# Mutating a minibinder against a DUF2285 protein

The target was a DUF2285 domain-containing protein from Sphingomonadaceae.

Target sequence: MTNLIDVPSEEGEVCDYDLNNLALYAALMDAADAGLSWQESARQILRLDEYDIISFDLYERHLQRARWIVGKGLQSALIAFSKKT

Starting binder sequence: SEERDRRIEELIDELSEELAKKFEKVIEKKARGKGEEEVRRLREKARHELSIIARIARQFVKQNEDLSEEEEYEKVVKIYMELYDFFRDELLP

Predicted complex (target, then binder):
Amino acid sequence: MTNLIDVPSEEGEVCDYDLNNLALYAALMDAADAGLSWQESARQILRLDEYDIISFDLYERHLQRARWIVGKGLQSALIAFSKKT
Amino acid sequence: SEERDRRIEELIDELSEELAKKFEKVIEKKARGKGEEEVRRLREKARHELSIIARIARQFVKQNEDLSEEEEYEKVVKIYMELYDFFRDELLP
């Protein structure tokens, strides 16, 4: 079971949470590109109550993390994948 | 550009097809002594994992427009190879 509070900070070292949630990250980025609201994405992808005050924060943290991993953090991510094998 | 988009999609399709063949060989080995339902589960999981790899590669390309064509190709290939190794090991145990 994934505890969404465990999502790493935007530029923190790539960790097991990231490796276990690549599908989640891909879905969030694709949804943002498709124009889904943060409420729809939080509800449909993260399974959050979009009326809960923490839900926007968790959505934003996950999306920012996902974008960092495929952007500036990519080299760090690829190293982490290599170490797991 | 439209030409860049086409080139990248062709590369992703090629890599995905190649990795689909690699996953199938792994599944055939692991399926020895297994029932049809387990084989089906492994194939569905491999298909799902391959789709994740492709989506990550597309997102990388979208967010890294300043790379040369050669650097872009190299990074996409590396994404595919590293994530395949990672997911293959998850599938095998």

All structures and outcomes here are computed predictions, untested by experiment.

## Candidate 1

Binder helix 3 received Glu70 to Ala and Asp85 to Gly. Predicted affinity was about the same, so the starting design stayed. Position 70 had no steady target contact either way. Asp85 had rested against target Thr85, which glycine only grazed, suggesting that this contact mattered little.

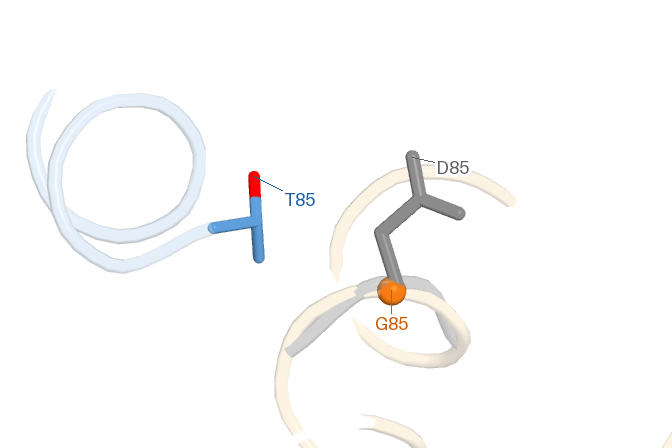
Asp85 to Gly beside target Thr85, with the old side chain gray, the new one orange and target residues blue. Throughout, dashed lines are the polar contacts of just the one model drawn; the text counts only contacts that most of the models share.

## Candidate 2

Ile52 to Val in helix 2 came with Ile79 to Lys in helix 3. Predicted affinity was far lower, and both were dropped. Ile52 had touched target Leu22 and Ala23, and Ile79 target Leu74, but the mutant could not be placed reliably. Putting a charge against leucine seemed the likelier problem, though neither mutation was isolated.

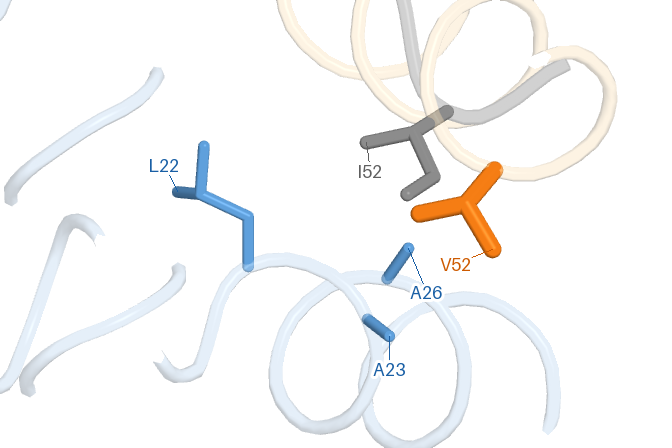
Ile52 to Val with target Leu22, Ala23 and Ala26.

## Candidate 3

With Gln59 to Glu and Phe60 to Met in helix 2, predicted affinity was far lower, and neither was kept. Gln59 had hydrogen-bonded to target Asp30 and Asp33. Glutamate lost both bonds and brought a negative charge near Asp33, probably causing repulsion. Met60 retained phenylalanine's contact with target Leu74, while binder Lys75 lost its hydrogen bond to target Gln75.

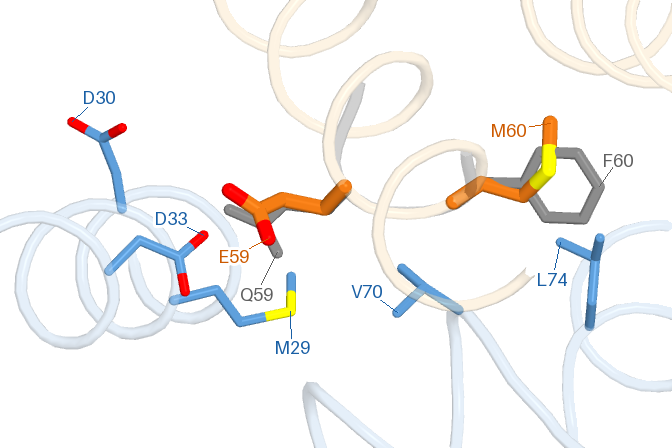
Gln59 to Glu and Phe60 to Met with target Met29, Asp30, Asp33, Val70 and Leu74.

## Candidate 4

Gln59 to His in helix 2 was paired with Leu83 to Ala in helix 3. Predicted affinity was higher, making this the best design so far. His59 still met target Met29 and Val70 and hydrogen-bonded to Asp30, though no longer to Asp33. Its ring plausibly offered a packing surface and a hydrogen-bond donor without negative charge.

Ala83 stayed against target Phe81, which binder Phe86 now also reached. Binder Gln63 gained a hydrogen bond to the backbone of target Arg67 and left target Val70, while binder Ile56 shifted from Val70 to target Leu22. Neither mutation could be credited alone.

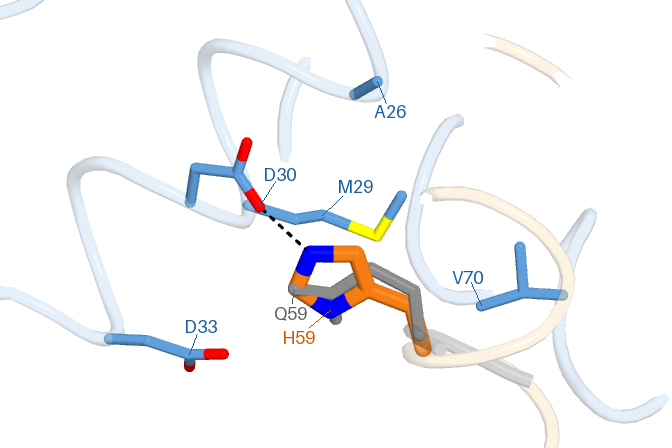
Gln59 to His with target Ala26, Met29, Asp30, Asp33 and Val70.

## Candidate 5

Ile52 to Phe and Arg55 to Met, both in helix 2, gave far lower predicted affinity and were discarded. No dependable binding geometry emerged. Phenylalanine may have been too bulky for isoleucine's place against target Leu22 and Ala23, and methionine could not replace arginine's salt bridge to target Asp30.

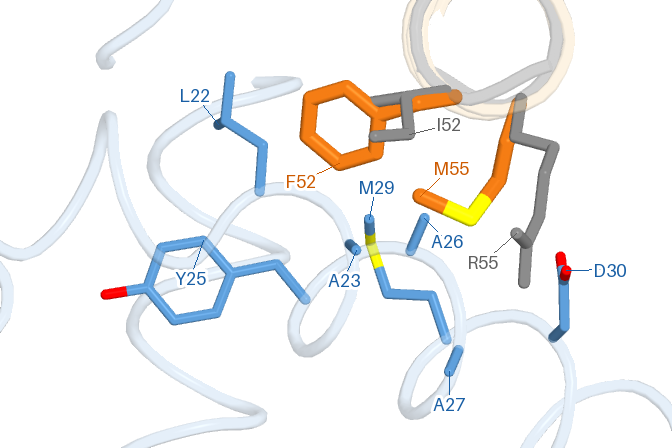
Ile52 to Phe and Arg55 to Met, laid onto the earlier design's pose, near target Leu22, Ala23, Ala26 and Asp30.

## Candidate 6

The mutations were Phe60 to Tyr in helix 2 and Ile79 to Val in helix 3. Predicted affinity came out lower, so neither carried forward. Position 60 still touched target Val70 and Leu74, and position 79 still touched Leu74, although binder Lys62 stopped packing against target Asp33. An added hydroxyl or a shorter side chain may have suited this hydrophobic patch less well.

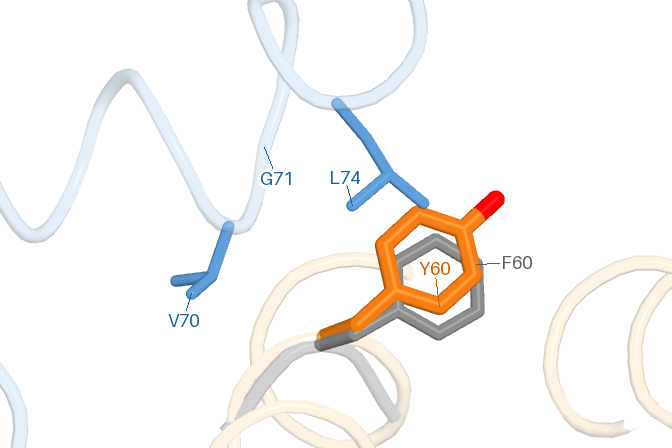
Phe60 to Tyr with target Val70, Gly71 and Leu74.

## Candidate 7

Lys62 to Arg in helix 2 and Asp85 to Ser in helix 3 left predicted affinity essentially unchanged and were not adopted. Arginine preserved the salt bridge to target Asp33, so either positive residue seemed adequate. Ser85 made fuller contact with target Thr85 than aspartate had, without evident benefit.

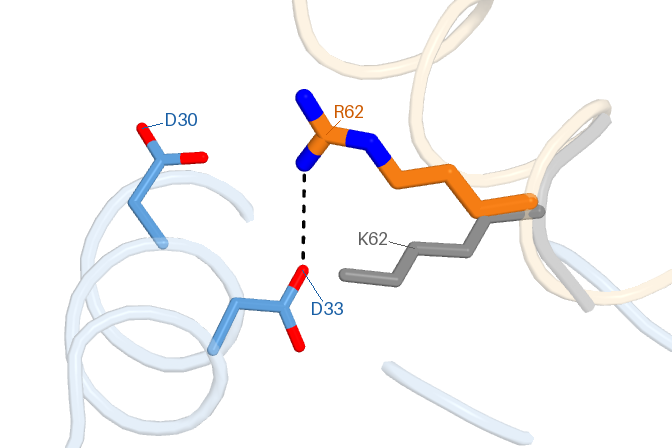
Lys62 to Arg with target Asp30 and Asp33.

## Candidate 8

Arg55 to His in helix 2 accompanied Asn64 to Leu in the following loop. The pair was rejected for far lower predicted affinity, and its position on the target was uncertain. Histidine, shorter and mostly neutral, would probably forfeit the salt bridge to target Asp30. Leucine's side chain could not reproduce asparagine's hydrogen bond to the backbone of target Val70.

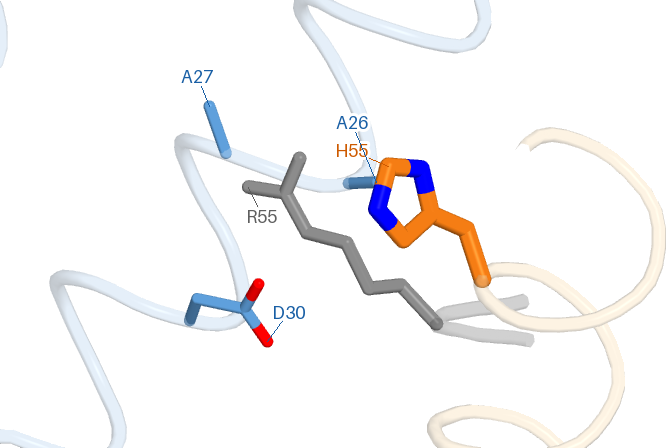
Arg55 to His with target Ala26, Ala27 and Asp30.

## Candidate 9

After Arg55 to Val and Gln63 to Glu in helix 2, predicted affinity was lower, and the best design so far stood. Val55 touched target Ala26 and Asp30 but formed no salt bridge. Glu63 exchanged a hydrogen bond to the backbone of target Arg67 for a salt bridge with that residue. The new charge pair apparently did not offset the losses, which included binder Ile56's packing against target Leu22 and binder Lys62's against target Asp33.

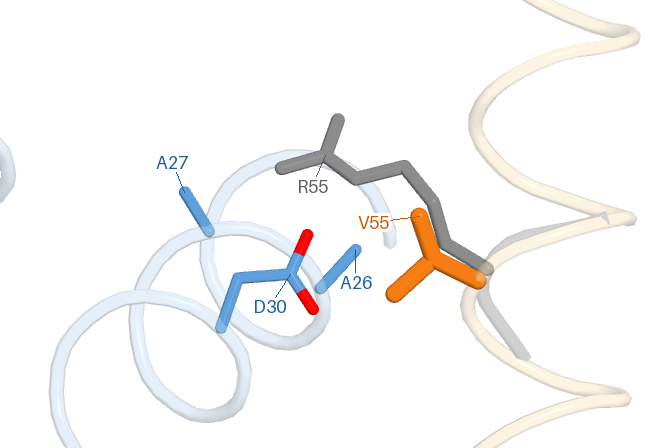
Arg55 to Val with target Ala26, Ala27 and Asp30.

## Candidate 10

Ile56 to Leu in helix 2 came with Glu82 to Gly in helix 3. Predicted affinity was higher, and this became the best design so far. Leu56 reached both target Leu22 and Val70, whereas isoleucine had reached only Leu22. Gly82 gave up glutamate's contact with target Leu78 and only brushed Phe81, and binder His59 lost contact with target Val70. Leucine's different branching may have bridged the two target helices better, but its contribution was not separated from glycine's.

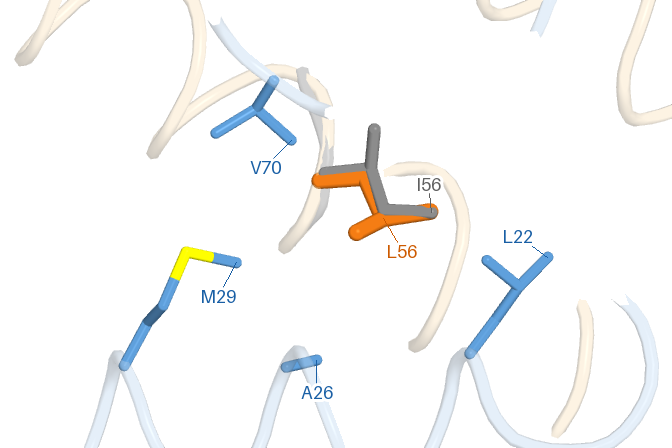
Ile56 to Leu with target Leu22, Ala26, Met29 and Val70.

## Candidate 11

Lys34 to Arg in a loop and Lys75 to Leu in helix 3 produced far lower predicted affinity and were dropped. Position 34 made no lasting target contact, and Leu75 touched target Leu74 as lysine had, so local contacts did not explain the result. Elsewhere, binder Gln63 lost its hold on target Arg67, and binder Leu56 moved from target Val70 to Ala26. That rearrangement may have been costly despite new contacts from binder His59 and Phe60.

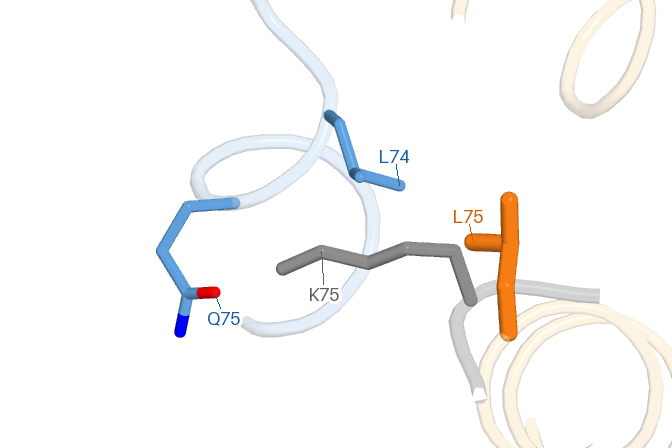
Lys75 to Leu with target Leu74 and Gln75.

## Candidate 12

With His48 to Asp in helix 2 and Asp89 to Ala in helix 3, predicted affinity held about level, and neither was retained. Position 48 lost a faint contact with target Ala23. Asp89 had lain against target Thr85, while alanine only skimmed target Lys84. Both positions appeared peripheral.

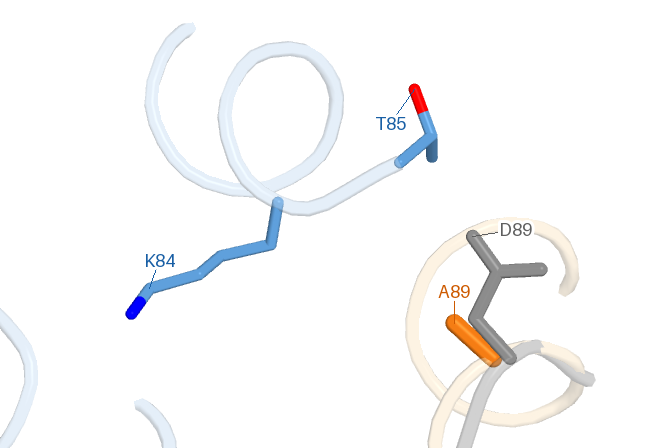
Asp89 to Ala with target Lys84 and Thr85.

## Candidate 13

Gln63 to Val in helix 2 was combined with Ile79 to Gly in helix 3. Predicted affinity was far lower, and both were discarded. Val63 touched target Gly71 but lost the backbone hydrogen bond to target Arg67. Gly79 gave up the contact with target Leu74, scarcely reached Leu78, and may also have loosened its own helix. Binder Leu56 again slipped from target Val70 to Ala26.

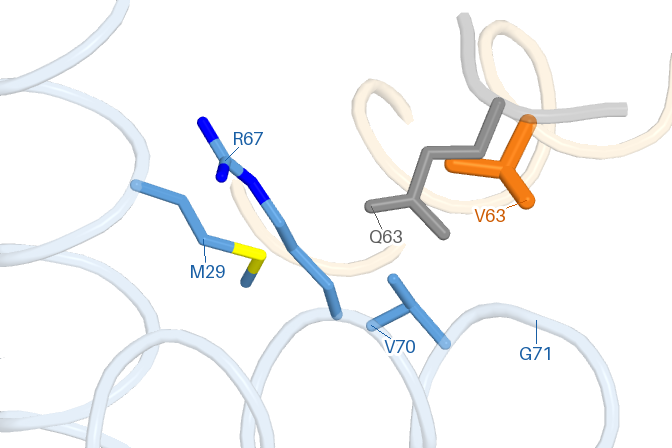
Gln63 to Val with target Met29, Arg67, Val70 and Gly71.

## Candidate 14

Ile52 to Thr in helix 2 and Tyr73 to Leu in helix 3 made no appreciable difference to predicted affinity and were not kept. Threonine, beta-branched like isoleucine, maintained the contacts with target Leu22 and Ala23. Position 73 had no steady target partner. Since threonine and valine are similar in shape, this pointed further toward Lys79 as the problem in candidate 2.

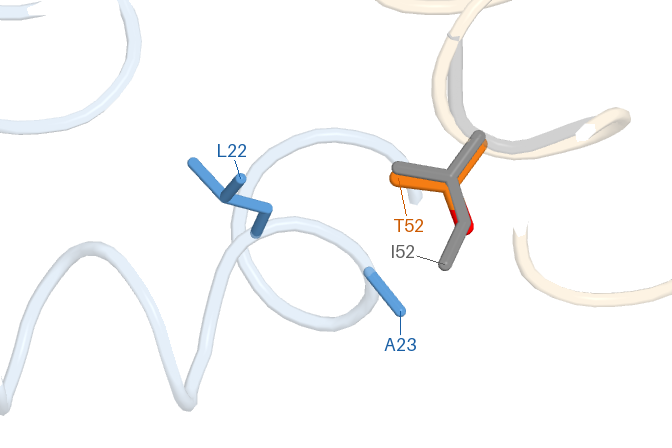
Ile52 to Thr with target Leu22 and Ala23.

## Candidate 15

Glu9 to Gln in helix 1 was paired with Ile52 to Thr. Predicted affinity was similar to that of the best design so far, which remained in place. Neither residue at position 9 engaged the target consistently. Thr52 again met target Leu22 and Ala23, supporting some tolerance for polarity there.

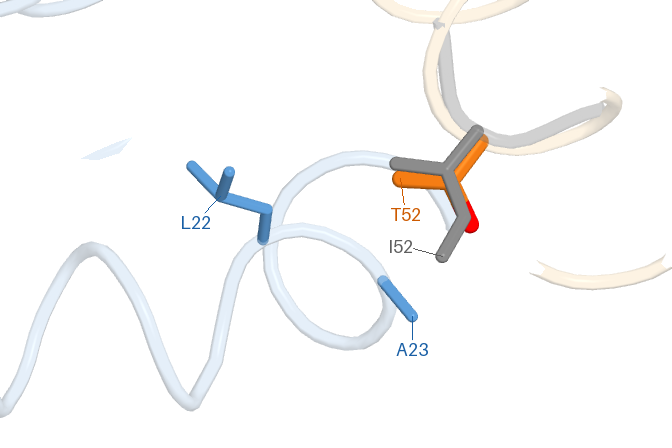
Ile52 to Thr beside target Leu22 and Ala23.

## Candidate 16

Helix 3 received Lys78 to Glu and Phe87 to Tyr. Predicted affinity hardly moved, and neither was adopted. Glu78 lay against target Leu78 as lysine had, suggesting that charge mattered little there. Tyr87 kept only a trace of phenylalanine's contact with target Leu22, while binder Lys75 gained a hydrogen bond to target Gln75.

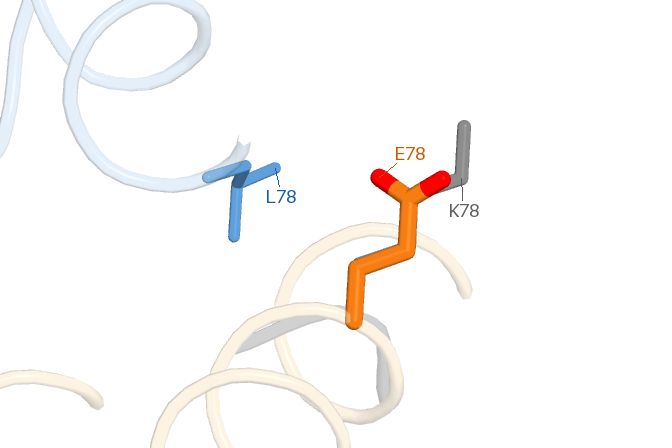
Lys78 to Glu with target Leu78.

## The final design

Candidate 10 was the overall best, carrying Ile56 to Leu, Gln59 to His, Glu82 to Gly and Leu83 to Ala. Its predicted affinity was far higher than the starting design's, and its interface was modelled with confidence.

Final binder sequence: SEERDRRIEELIDELSEELAKKFEKVIEKKARGKGEEEVRRLREKARHELSIIARLARHFVKQNEDLSEEEEYEKVVKIYMGAYDFFRDELLP

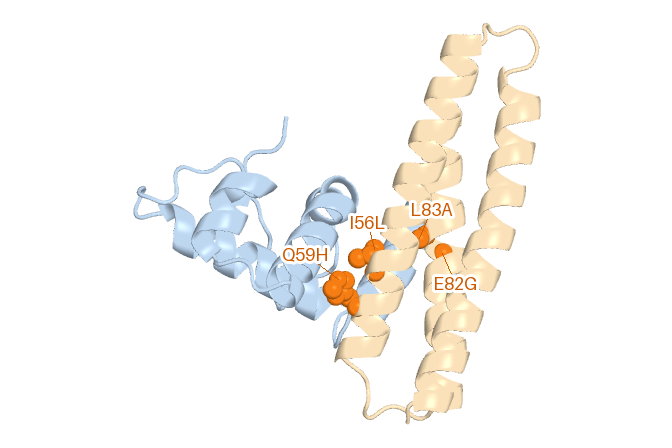
The final complex, with the target pale blue, the binder pale orange and side chains that differ from the start as orange spheres.

## What this target wants from a binder

The predictions favored a hydrophobic center built from binder helices 2 and 3. Leu56 spanned target Leu22 and Val70, Phe60 and Ile79 covered target Leu74, and Ala83 and Phe86 met target Phe81. Position 52 accepted isoleucine or threonine, and small residues were compatible with positions 82 and 83.

Around that center, they favored positive charges or hydrogen-bond donors facing target Asp30 and Asp33, supplied by binder Arg55, His59, and lysine or arginine at 62. The amides of binder Gln63 and Asn64 suited the target backbone at Arg67 and Val70. Binder positions 48, 78, 85 and 89 tolerated the substitutions tried.

Because mutations came in pairs, individual cautions remain inferences. The predictions argued against negative charge at 59, bulk at 52, and charge or reduced size at 79. They also disfavored tyrosine at 60, leucine at 75, and giving up the polar bonds of Arg55, Gln63 or Asn64.